The target is pimeloyl-[acyl-carrier protein] methyl ester esterase from Enterobacterales.

Target sequence: MKNLYRYSCGEGKLDFVMLHGWGMNSNAWRYIINRFGSHFRLHLFDLPGYGFSQSEESFTLPEISETVLKKAPPQAIWLGWSMGGCIASEIALRYPERVLALITVCSSPCFVSQHQWPRISWQVLSCFEQKLEDHLQNTLEQFLLLQTLGTLNSQRDTTSLKSFLFSRPLPKKEVLKAGLKILRYTDMRDSLNAISVPFLRIYGKLDALVPCKIAELLDEAWPHTESVIMHQSAHVPFISHTDDFLEVILYFYQKYFSH

Starting nanobody, numbered sequentially along the chain: QVQLVESGGGLVQPGGSLRLSCVDSRSSSNRLLMNWYRQAPGKERELVAALFRSGRTDYADSVKGRFTISRDNAKNTVYLQMRDLKPEDTAVYYCNLLTFSSIPNAPWGQGTQVTVSS

In silico complex, binder last:
Amino acid sequence: MKNLYRYSCGEGKLDFVMLHGWGMNSNAWRYIINRFGSHFRLHLFDLPGYGFSQSEESFTLPEISETVLKKAPPQAIWLGWSMGGCIASEIALRYPERVLALITVCSSPCFVSQHQWPRISWQVLSCFEQKLEDHLQNTLEQFLLLQTLGTLNSQRDTTSLKSFLFSRPLPKKEVLKAGLKILRYTDMRDSLNAISVPFLRIYGKLDALVPCKIAELLDEAWPHTESVIMHQSAHVPFISHTDDFLEVILYFYQKYFSH
Amino acid sequence: QVQLVESGGGLVQPGGSLRLSCVDSRSSSNRLLMNWYRQAPGKERELVAALFRSGRTDYADSVKGRFTISRDNAKNTVYLQMRDLKPEDTAVYYCNLLTFSSIPNAPWGQGTQVTVSS
């Protein structure tokens, strides 16, 4: 990746790497960066092919992970939203020495499964794949709506997401399809139990894309990890419920890093 | 300026109960996170319980099932209800805020002594 976009800000000694989800860019963090940066040093990436990280090629999960890692600080807390959670998790598994803690936000170790597992509907994922061929922008706008659906301020927050997305170049169709392959085929349910650093999993109760039922299943399977269900949020708690989201992060930080 | 006052400590026998209170001398509807901490002699201060603005709670493993944190917004007071007290719960107990706008956190109060002894 020739020109990976990374924006670094903040005054803290502890580094956070922040990875956005499918179809988005690092503007998604707009509402938290000032407050978050008052305590931490932030590194916001546009993932390969997204936003200002435009590319003619698409990327696999390992390729994205390697590309981001080369521009990340030597050690950091890794925070991944949705598909960004897959990337952060991949890095934590392959390069544990680079990871002080793992935080996933509205993410899953297995987004799609044919077995008894809380998942994105096969029909929903297939519908997005088909619509990308003919109606890329409209498909992205529909995906943004799904991220806020059911919350009190769904319309306001969808408008914010649209503004964040369209203020930067849109990803190409092939990049978006490669991202859907990552969501479709990634399964880390067994491997992530081996993570030995602090691992926080944040879910939205109303999330239509990542069912919060996953939290209880993974609490049992991964007893060393922590989960938080934000009961009024859906897929974007850092936009819809910024203060509550920041409280969760600050408490986690205090528990493991403030003595 | 935020000023937190702890009270409700005392001497109690093992298995007993106490309820600690934390009063914010300034009325603040914007408290984001209220925590209880404790410090035993010669030990580091440790987090005991947390109460989030959302109403969510969390507890140290050593006190889960025995301690309950709660809030009375009308009285601007946060409580720590302690049950089935053990000698290892002996400490000075403090409350404090944890917010991004409080850098550093609010000054520590004097705390309230809890002593569990037969």

Every structure and outcome here is a computer prediction, untested by experiment.

## Design 1: CDR1 and CDR2 together

The model cannot place the starting nanobody reliably on the target, so no contacts can be assigned to it. What happens with Leu32→Lys and Asn35→Met in the binder's CDR1, plus Phe52→Arg and Arg53→His in CDR2?

Result: Predicted binding is weaker. The placement remains uncertain, and no single substitution can be blamed. The starting design stays the incumbent, the best so far.

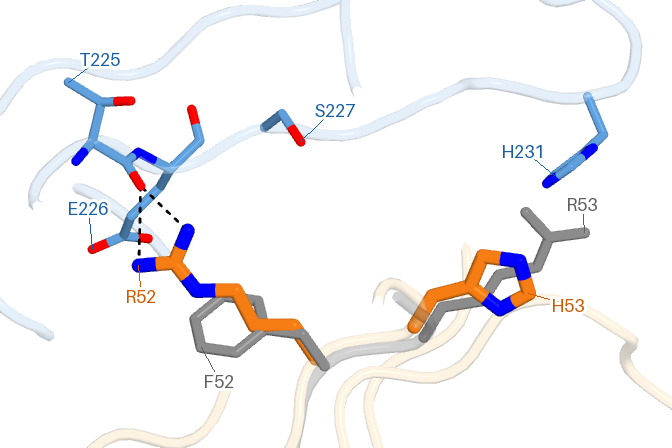
Phe52→Arg and Arg53→His near target Glu226, Ser227 and His231, with the old binder laid onto the new pose, old side chains gray, new ones orange and target residues blue. Each close-up shows one of several predicted models, with close polar atoms joined by dashes; the text counts only contacts that most of the models share.

## Design 2: Position 52

Binder Phe52 has no established partner on the target. Does Phe52→Thr, exchanging an aromatic ring for a small polar side chain, make a difference alone?

Result: The design ranks worse and is set aside. Without a trustworthy pose on either side of the comparison, there is no structural explanation.

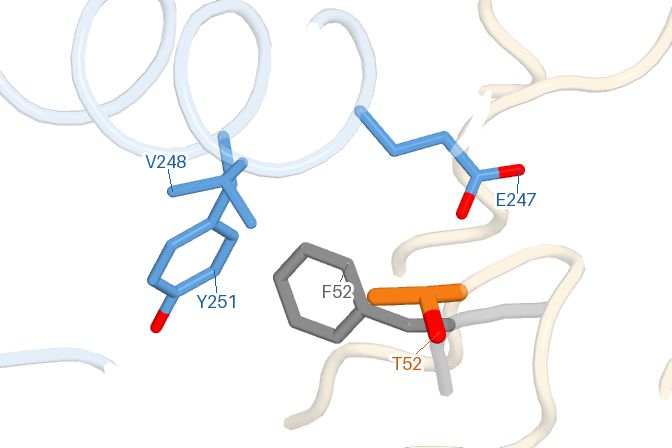
Phe52→Thr with target Glu247, Val248 and Tyr251.

## Design 3: All three loops

What if the binder takes Leu32→Phe in CDR1, Arg53→Ser and Arg56→Ile in CDR2, and Leu98→Tyr in CDR3? None of the old residues has known contacts.

Result: The predicted effect is negative. Two positive charges go and two rings arrive, but the binder still finds no definite site, and the individual effects cannot be separated.

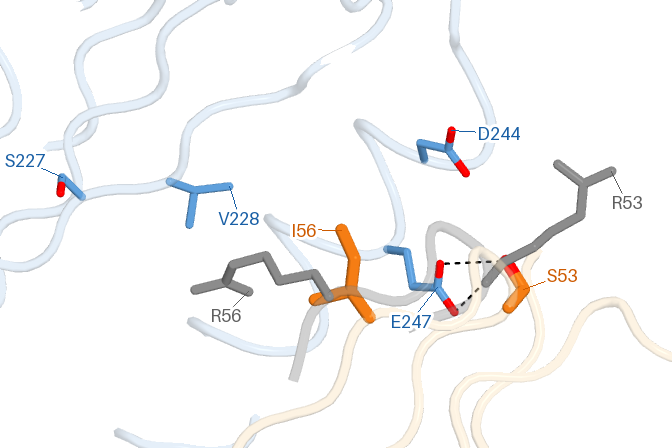
Arg53→Ser and Arg56→Ile with target Ser227, Val228, Asp244 and Glu247.

## Design 4: Polar and aromatic exchanges

With the incumbent's contacts still undefined, how does it respond to Asn30→Asp in CDR1, Arg56→Phe in CDR2, and Leu98→Tyr and Ser102→Asn in CDR3?

Result: This set is computed to be unfavorable, again with no dependable pose. Like design 3, it removes Arg56 and enlarges residue 98, although neither design isolates those changes.

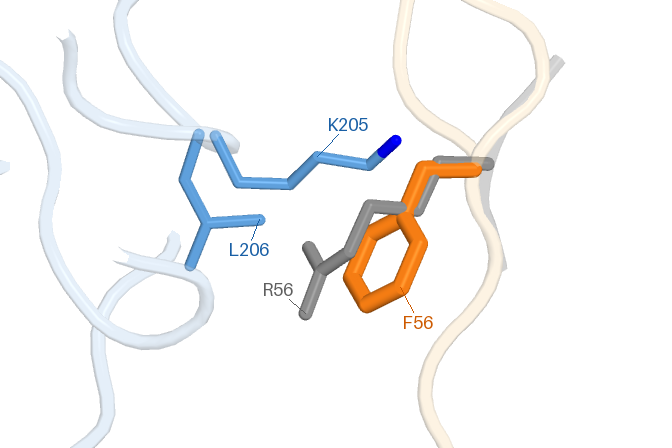
Arg56→Phe near target Lys205 and Leu206, with the old binder laid onto the new pose.

## Design 5: Position 100

Phe100, in the binder's CDR3, also has no assigned partner yet. What does Phe100→Tyr do by adding a hydroxyl to the ring?

Result: The substitution is predicted to diminish binding. A hydroxyl can be costly to bury without a hydrogen-bond partner, but the pose is too uncertain to show whether that applies.

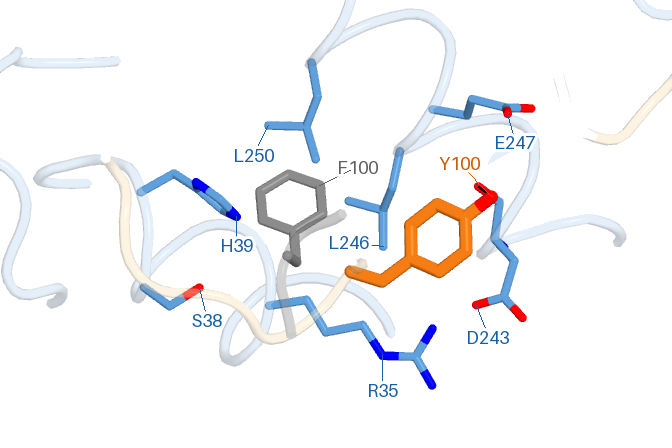
Phe100→Tyr with target residues including His39, Leu246 and Leu250.

## Design 6: Position 32

Binder Leu32, whose contacts are likewise unknown, has so far changed only alongside other residues. What about Leu32→Tyr by itself?

Result: Predicted binding is stronger, and this design becomes the incumbent. The nanobody now has a credible pose, mainly against the target's C-terminal helix. Tyr32 only grazes target Glu247, so direct contact explains little. The ring may instead help organize the binding loops.

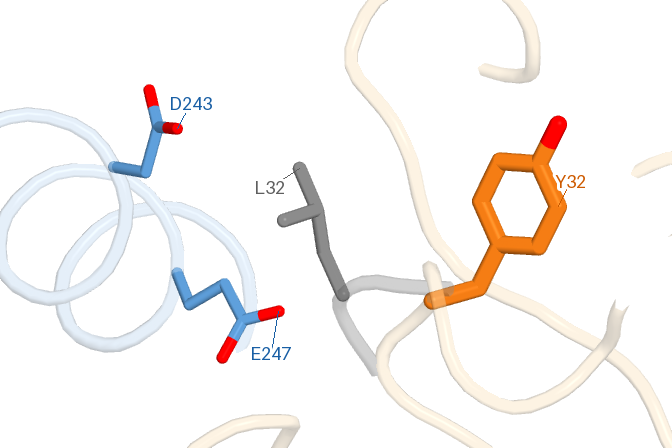
Leu32→Tyr with target Asp243 and Glu247.

## Design 7: Position 103

In the incumbent, CDR3 residue Ile103 rests against target His39, Leu250 and Tyr253. Does moving its branch point, with Ile103→Leu, matter?

Result: Predicted binding is essentially unchanged, so Ile103 stays. Leucine keeps the contacts with Leu250 and Tyr253 but loses His39. This patch appears to accept either shape of aliphatic side chain.

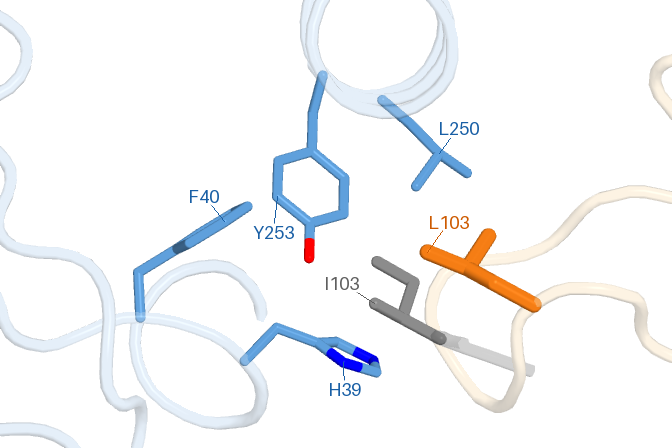
Ile103→Leu with target His39, Phe40, Leu250 and Tyr253.

## Design 8: Position 98

Binder Leu98, in CDR3, lies against target Leu250 and Gln254. How does the longer, charged side chain of Leu98→Arg fare there?

Result: It ranks far worse, and the model can no longer place the binder with confidence. Arginine probably crowds the space and brings a charge too close to the nonpolar Leu250. The incumbent keeps leucine.

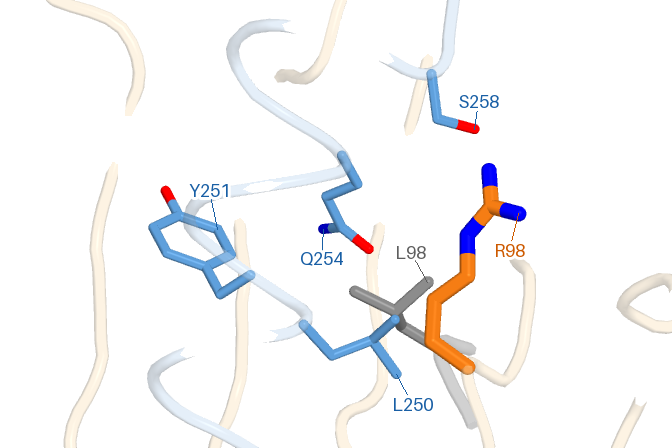
Leu98→Arg with target Leu250, Tyr251, Gln254 and Ser258.

## Design 9: Position 53

Binder Arg53 forms salt bridges with target Asp243, Asp244 and Glu247, packs against Asp243 and Glu247, and hydrogen-bonds to Glu247 through its backbone. What follows from Arg53→Ser?

Result: The substitution is predicted to boost binding, and Ser53 joins Tyr32 in the incumbent. The salt bridges disappear, but the backbone bond survives and the serine hydroxyl adds its own hydrogen bond to Glu247. Exposed salt bridges often yield little once desolvation and lost flexibility are paid for, so a short donor may serve better. Ser53 was also part of design 3, where the accompanying substitutions or the absence of Tyr32 may have hidden its value.

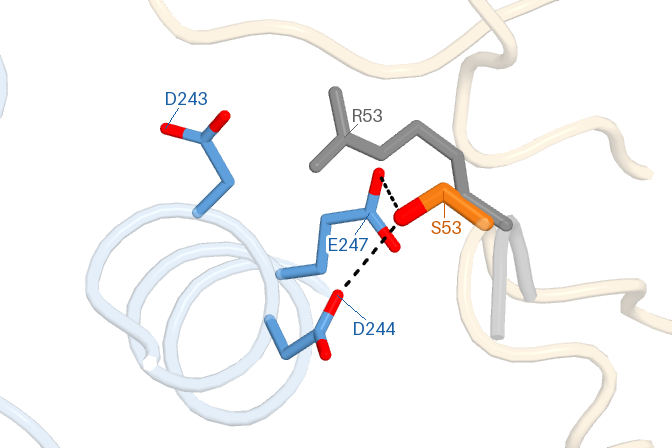
Arg53→Ser with target Asp243, Asp244 and Glu247.

## Design 10: Position 52 beside Ser53

Binder Phe52 now leans on target Glu247 and Tyr251. What does Phe52→Thr do with Tyr32 and Ser53 in place?

Result: The predicted effect is strongly negative, and the pose becomes unreliable. In this setting the ring seems to supply packing that threonine alone cannot replace. The incumbent is unchanged.

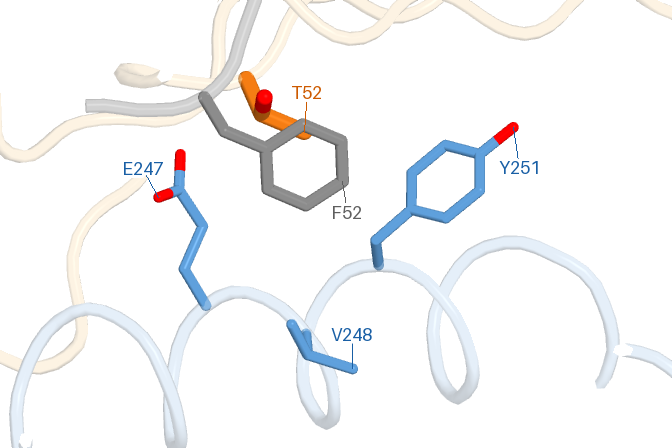
Phe52→Thr with target Glu247, Val248 and Tyr251.

## Design 11: Position 58

Asp58, in the binder's CDR2, packs against and hydrogen-bonds to target Tyr251, and makes a salt bridge with Lys255. What is the effect of going nonpolar with Asp58→Met?

Result: Predicted binding is weaker, so Asp58 remains. Methionine still touches Tyr251 but makes neither polar interaction. Binder Tyr37 also loses its packing with Gln254, and Leu98 its packing with Leu250. With these neighbors, nonpolar contact apparently does not repay the losses.

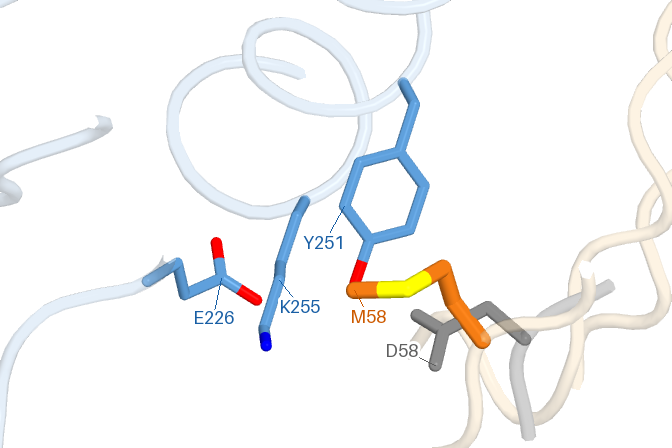
Asp58→Met with target Glu226, Tyr251 and Lys255.

## Design 12: The hydroxyl at 32

Binder Tyr32 makes only glancing contact with target Glu247. What happens when Tyr32→Phe removes its hydroxyl?

Result: The design ranks worse and is not kept. Phenylalanine brushes Glu247 just as lightly, while binder Tyr37 no longer packs against Gln254. A small shift in the binder's seating is possible, but the local contacts do not account for the outcome.

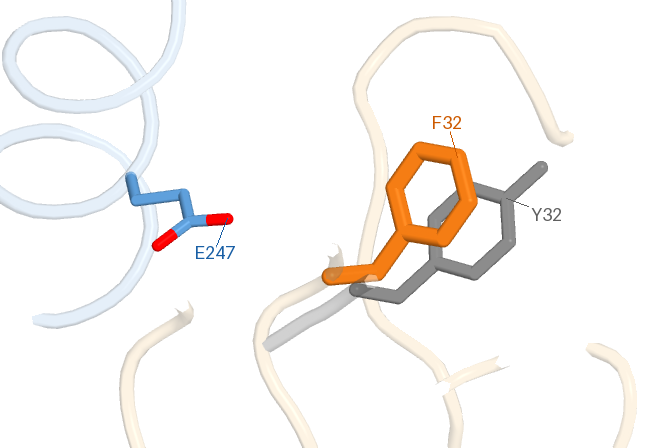
Tyr32→Phe with target Glu247.

## Design 13: Positions 32, 52, 58 and 98

What if Tyr32→Phe, Phe52→Thr, Asp58→Met and Leu98→Ala come together? In the incumbent, Tyr32 grazes target Glu247, Phe52 contacts Glu247 and Tyr251, Asp58 engages Tyr251 and Lys255, and Leu98 meets Leu250 and Gln254.

Result: Predicted binding is much stronger, and all four substitutions pass into the incumbent. Thr52 hydrogen-bonds to Asp244 and packs against Glu247. Met58 lies on Tyr251, Phe32 still skims Glu247, and Ala98 only just reaches Leu250 and Gln254.

Unchanged binder residues also respond. Leu33 gains contact with Leu250, and Ser54 both packs against and hydrogen-bonds to Asp244. Tyr37 gives up its hydrogen bond and packing with Gln254, and Phe100 its contact with Arg35.

Three of these substitutions were computed to be unfavorable alone, and Leu98→Ala has no separate test, so none can take the credit. Perhaps reducing bulk at both 52 and 98 lets the binder settle differently against the helix. A side chain's value evidently depends on its neighbors.

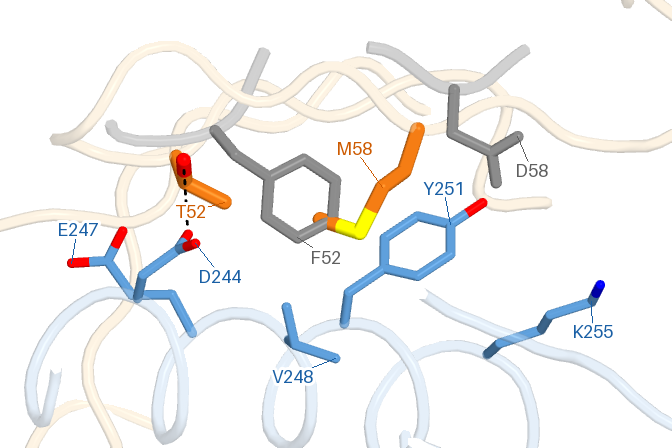
Phe52→Thr and Asp58→Met with target Asp244, Glu247, Val248, Tyr251 and Lys255.

## Design 14: Position 50

Ala50, at the start of the binder's CDR2, sits against target Tyr251. What does Ala50→Lys do to that contact?

Result: It is computed to be highly unfavorable, leaving no reliable pose, and Ala50 is retained. If a methyl group already reaches the tyrosine, there is probably little room for a long, charged chain.

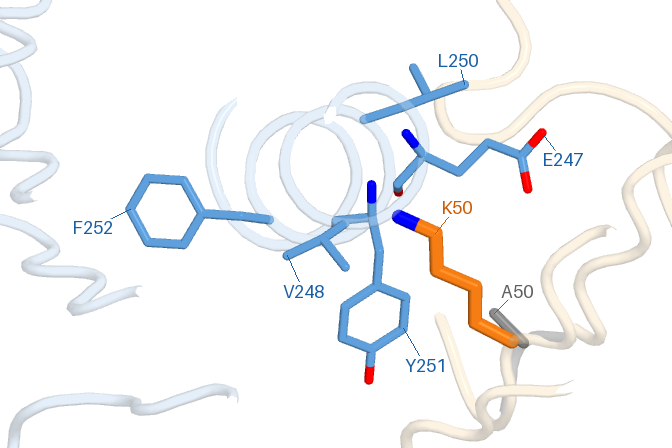
Ala50→Lys laid onto the earlier design's pose, with target residues including Glu247, Val248 and Tyr251.

## Design 15: Position 99

Binder Thr99, in CDR3, has just a slight contact with target Leu250. How does trimming it with Thr99→Ala affect the design?

Result: The design ranks far worse and loses its defined placement, so Thr99 stays. That slight contact cannot explain the drop. The branched threonine may hold CDR3 in the shape that presents neighboring Phe100.

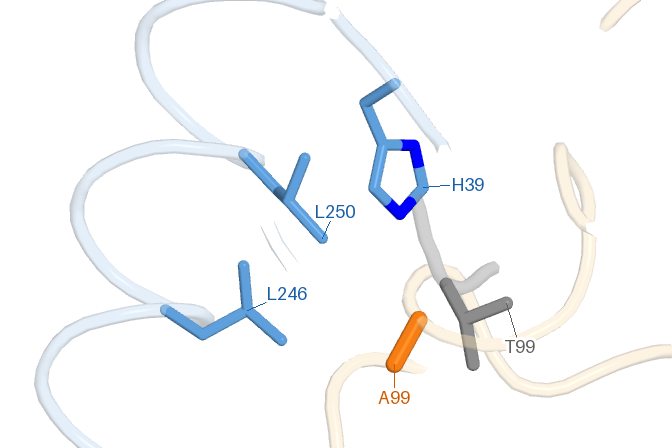
Thr99→Ala with target His39, Leu246 and Leu250.

## Design 16: Positions 33, 54, 99 and 101

Binder Leu33 packs against target Leu250 and Tyr251, Ser54 contacts and hydrogen-bonds to Asp244, Thr99 grazes Leu250, and the backbone of Ser101 bonds to Ser38. What comes of Leu33→Thr, Ser54→Gly, Thr99→Phe and Ser101→Gly together?

Result: Predicted binding is much weaker, with no credible pose, and the set is discarded. Reduced nonpolar packing, a missing hydroxyl, added bulk and more flexible loops could each contribute.

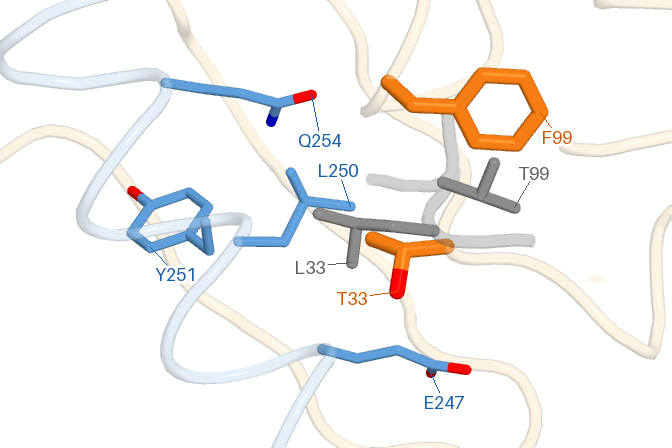
Leu33→Thr and Thr99→Phe laid onto the earlier design's pose, with target Glu247, Leu250, Tyr251 and Gln254.

## What the target wants

Design 13 is the best overall, ranking far above the start and having a confidently predicted interface. It carries Leu32→Phe, Phe52→Thr, Arg53→Ser, Asp58→Met and Leu98→Ala.

Final sequence: QVQLVESGGGLVQPGGSLRLSCVDSRSSSNRFLMNWYRQAPGKERELVAALTSSGRTMYADSVKGRFTISRDNAKNTVYLQMRDLKPEDTAVYYCNLATFSSIPNAPWGQGTQVTVSS

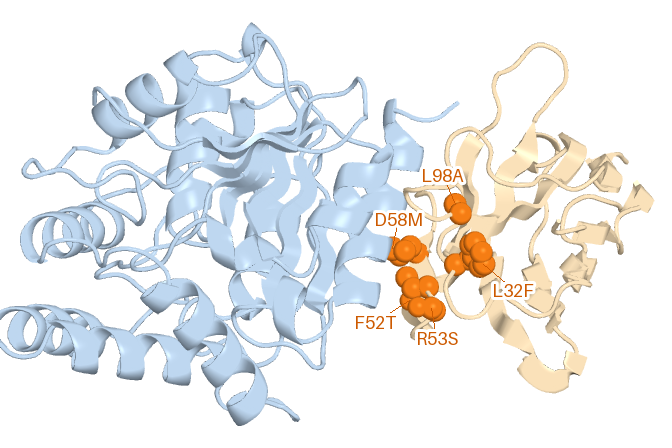
The whole final complex, with the target pale blue, the binder pale orange and side chains that differ from the start as orange spheres.

The predictions favor nonpolar cover for target Leu250 and Tyr251, supplied by binder Leu33, Ala50, Met58 and framework Leu47, with Asn35 hydrogen-bonding to nearby Gln254. In CDR3, Phe100 fills a largely hydrophobic patch of target Phe36, His39, Phe40, Leu246, Ile249 and Leu250. An aliphatic residue at 103 adjoins it, and the Ser101 backbone bonds to target Ser38.

At target Asp244 and Glu247, they favor short hydroxyl side chains: binder Thr52, Ser53 and Ser54. Binder Arg56, never tested alone, adds a salt bridge to Asp244, a hydrogen bond to the Ile229 backbone, and packing against Val228, Met230 and Val248.

They also favor a ring at binder position 32 and threonine at 99, though both hardly touch the target. They argue against long, charged side chains at 50 and 98, and against separating Phe32, Thr52, Met58 and Ala98, whose predicted benefit has appeared only as a set.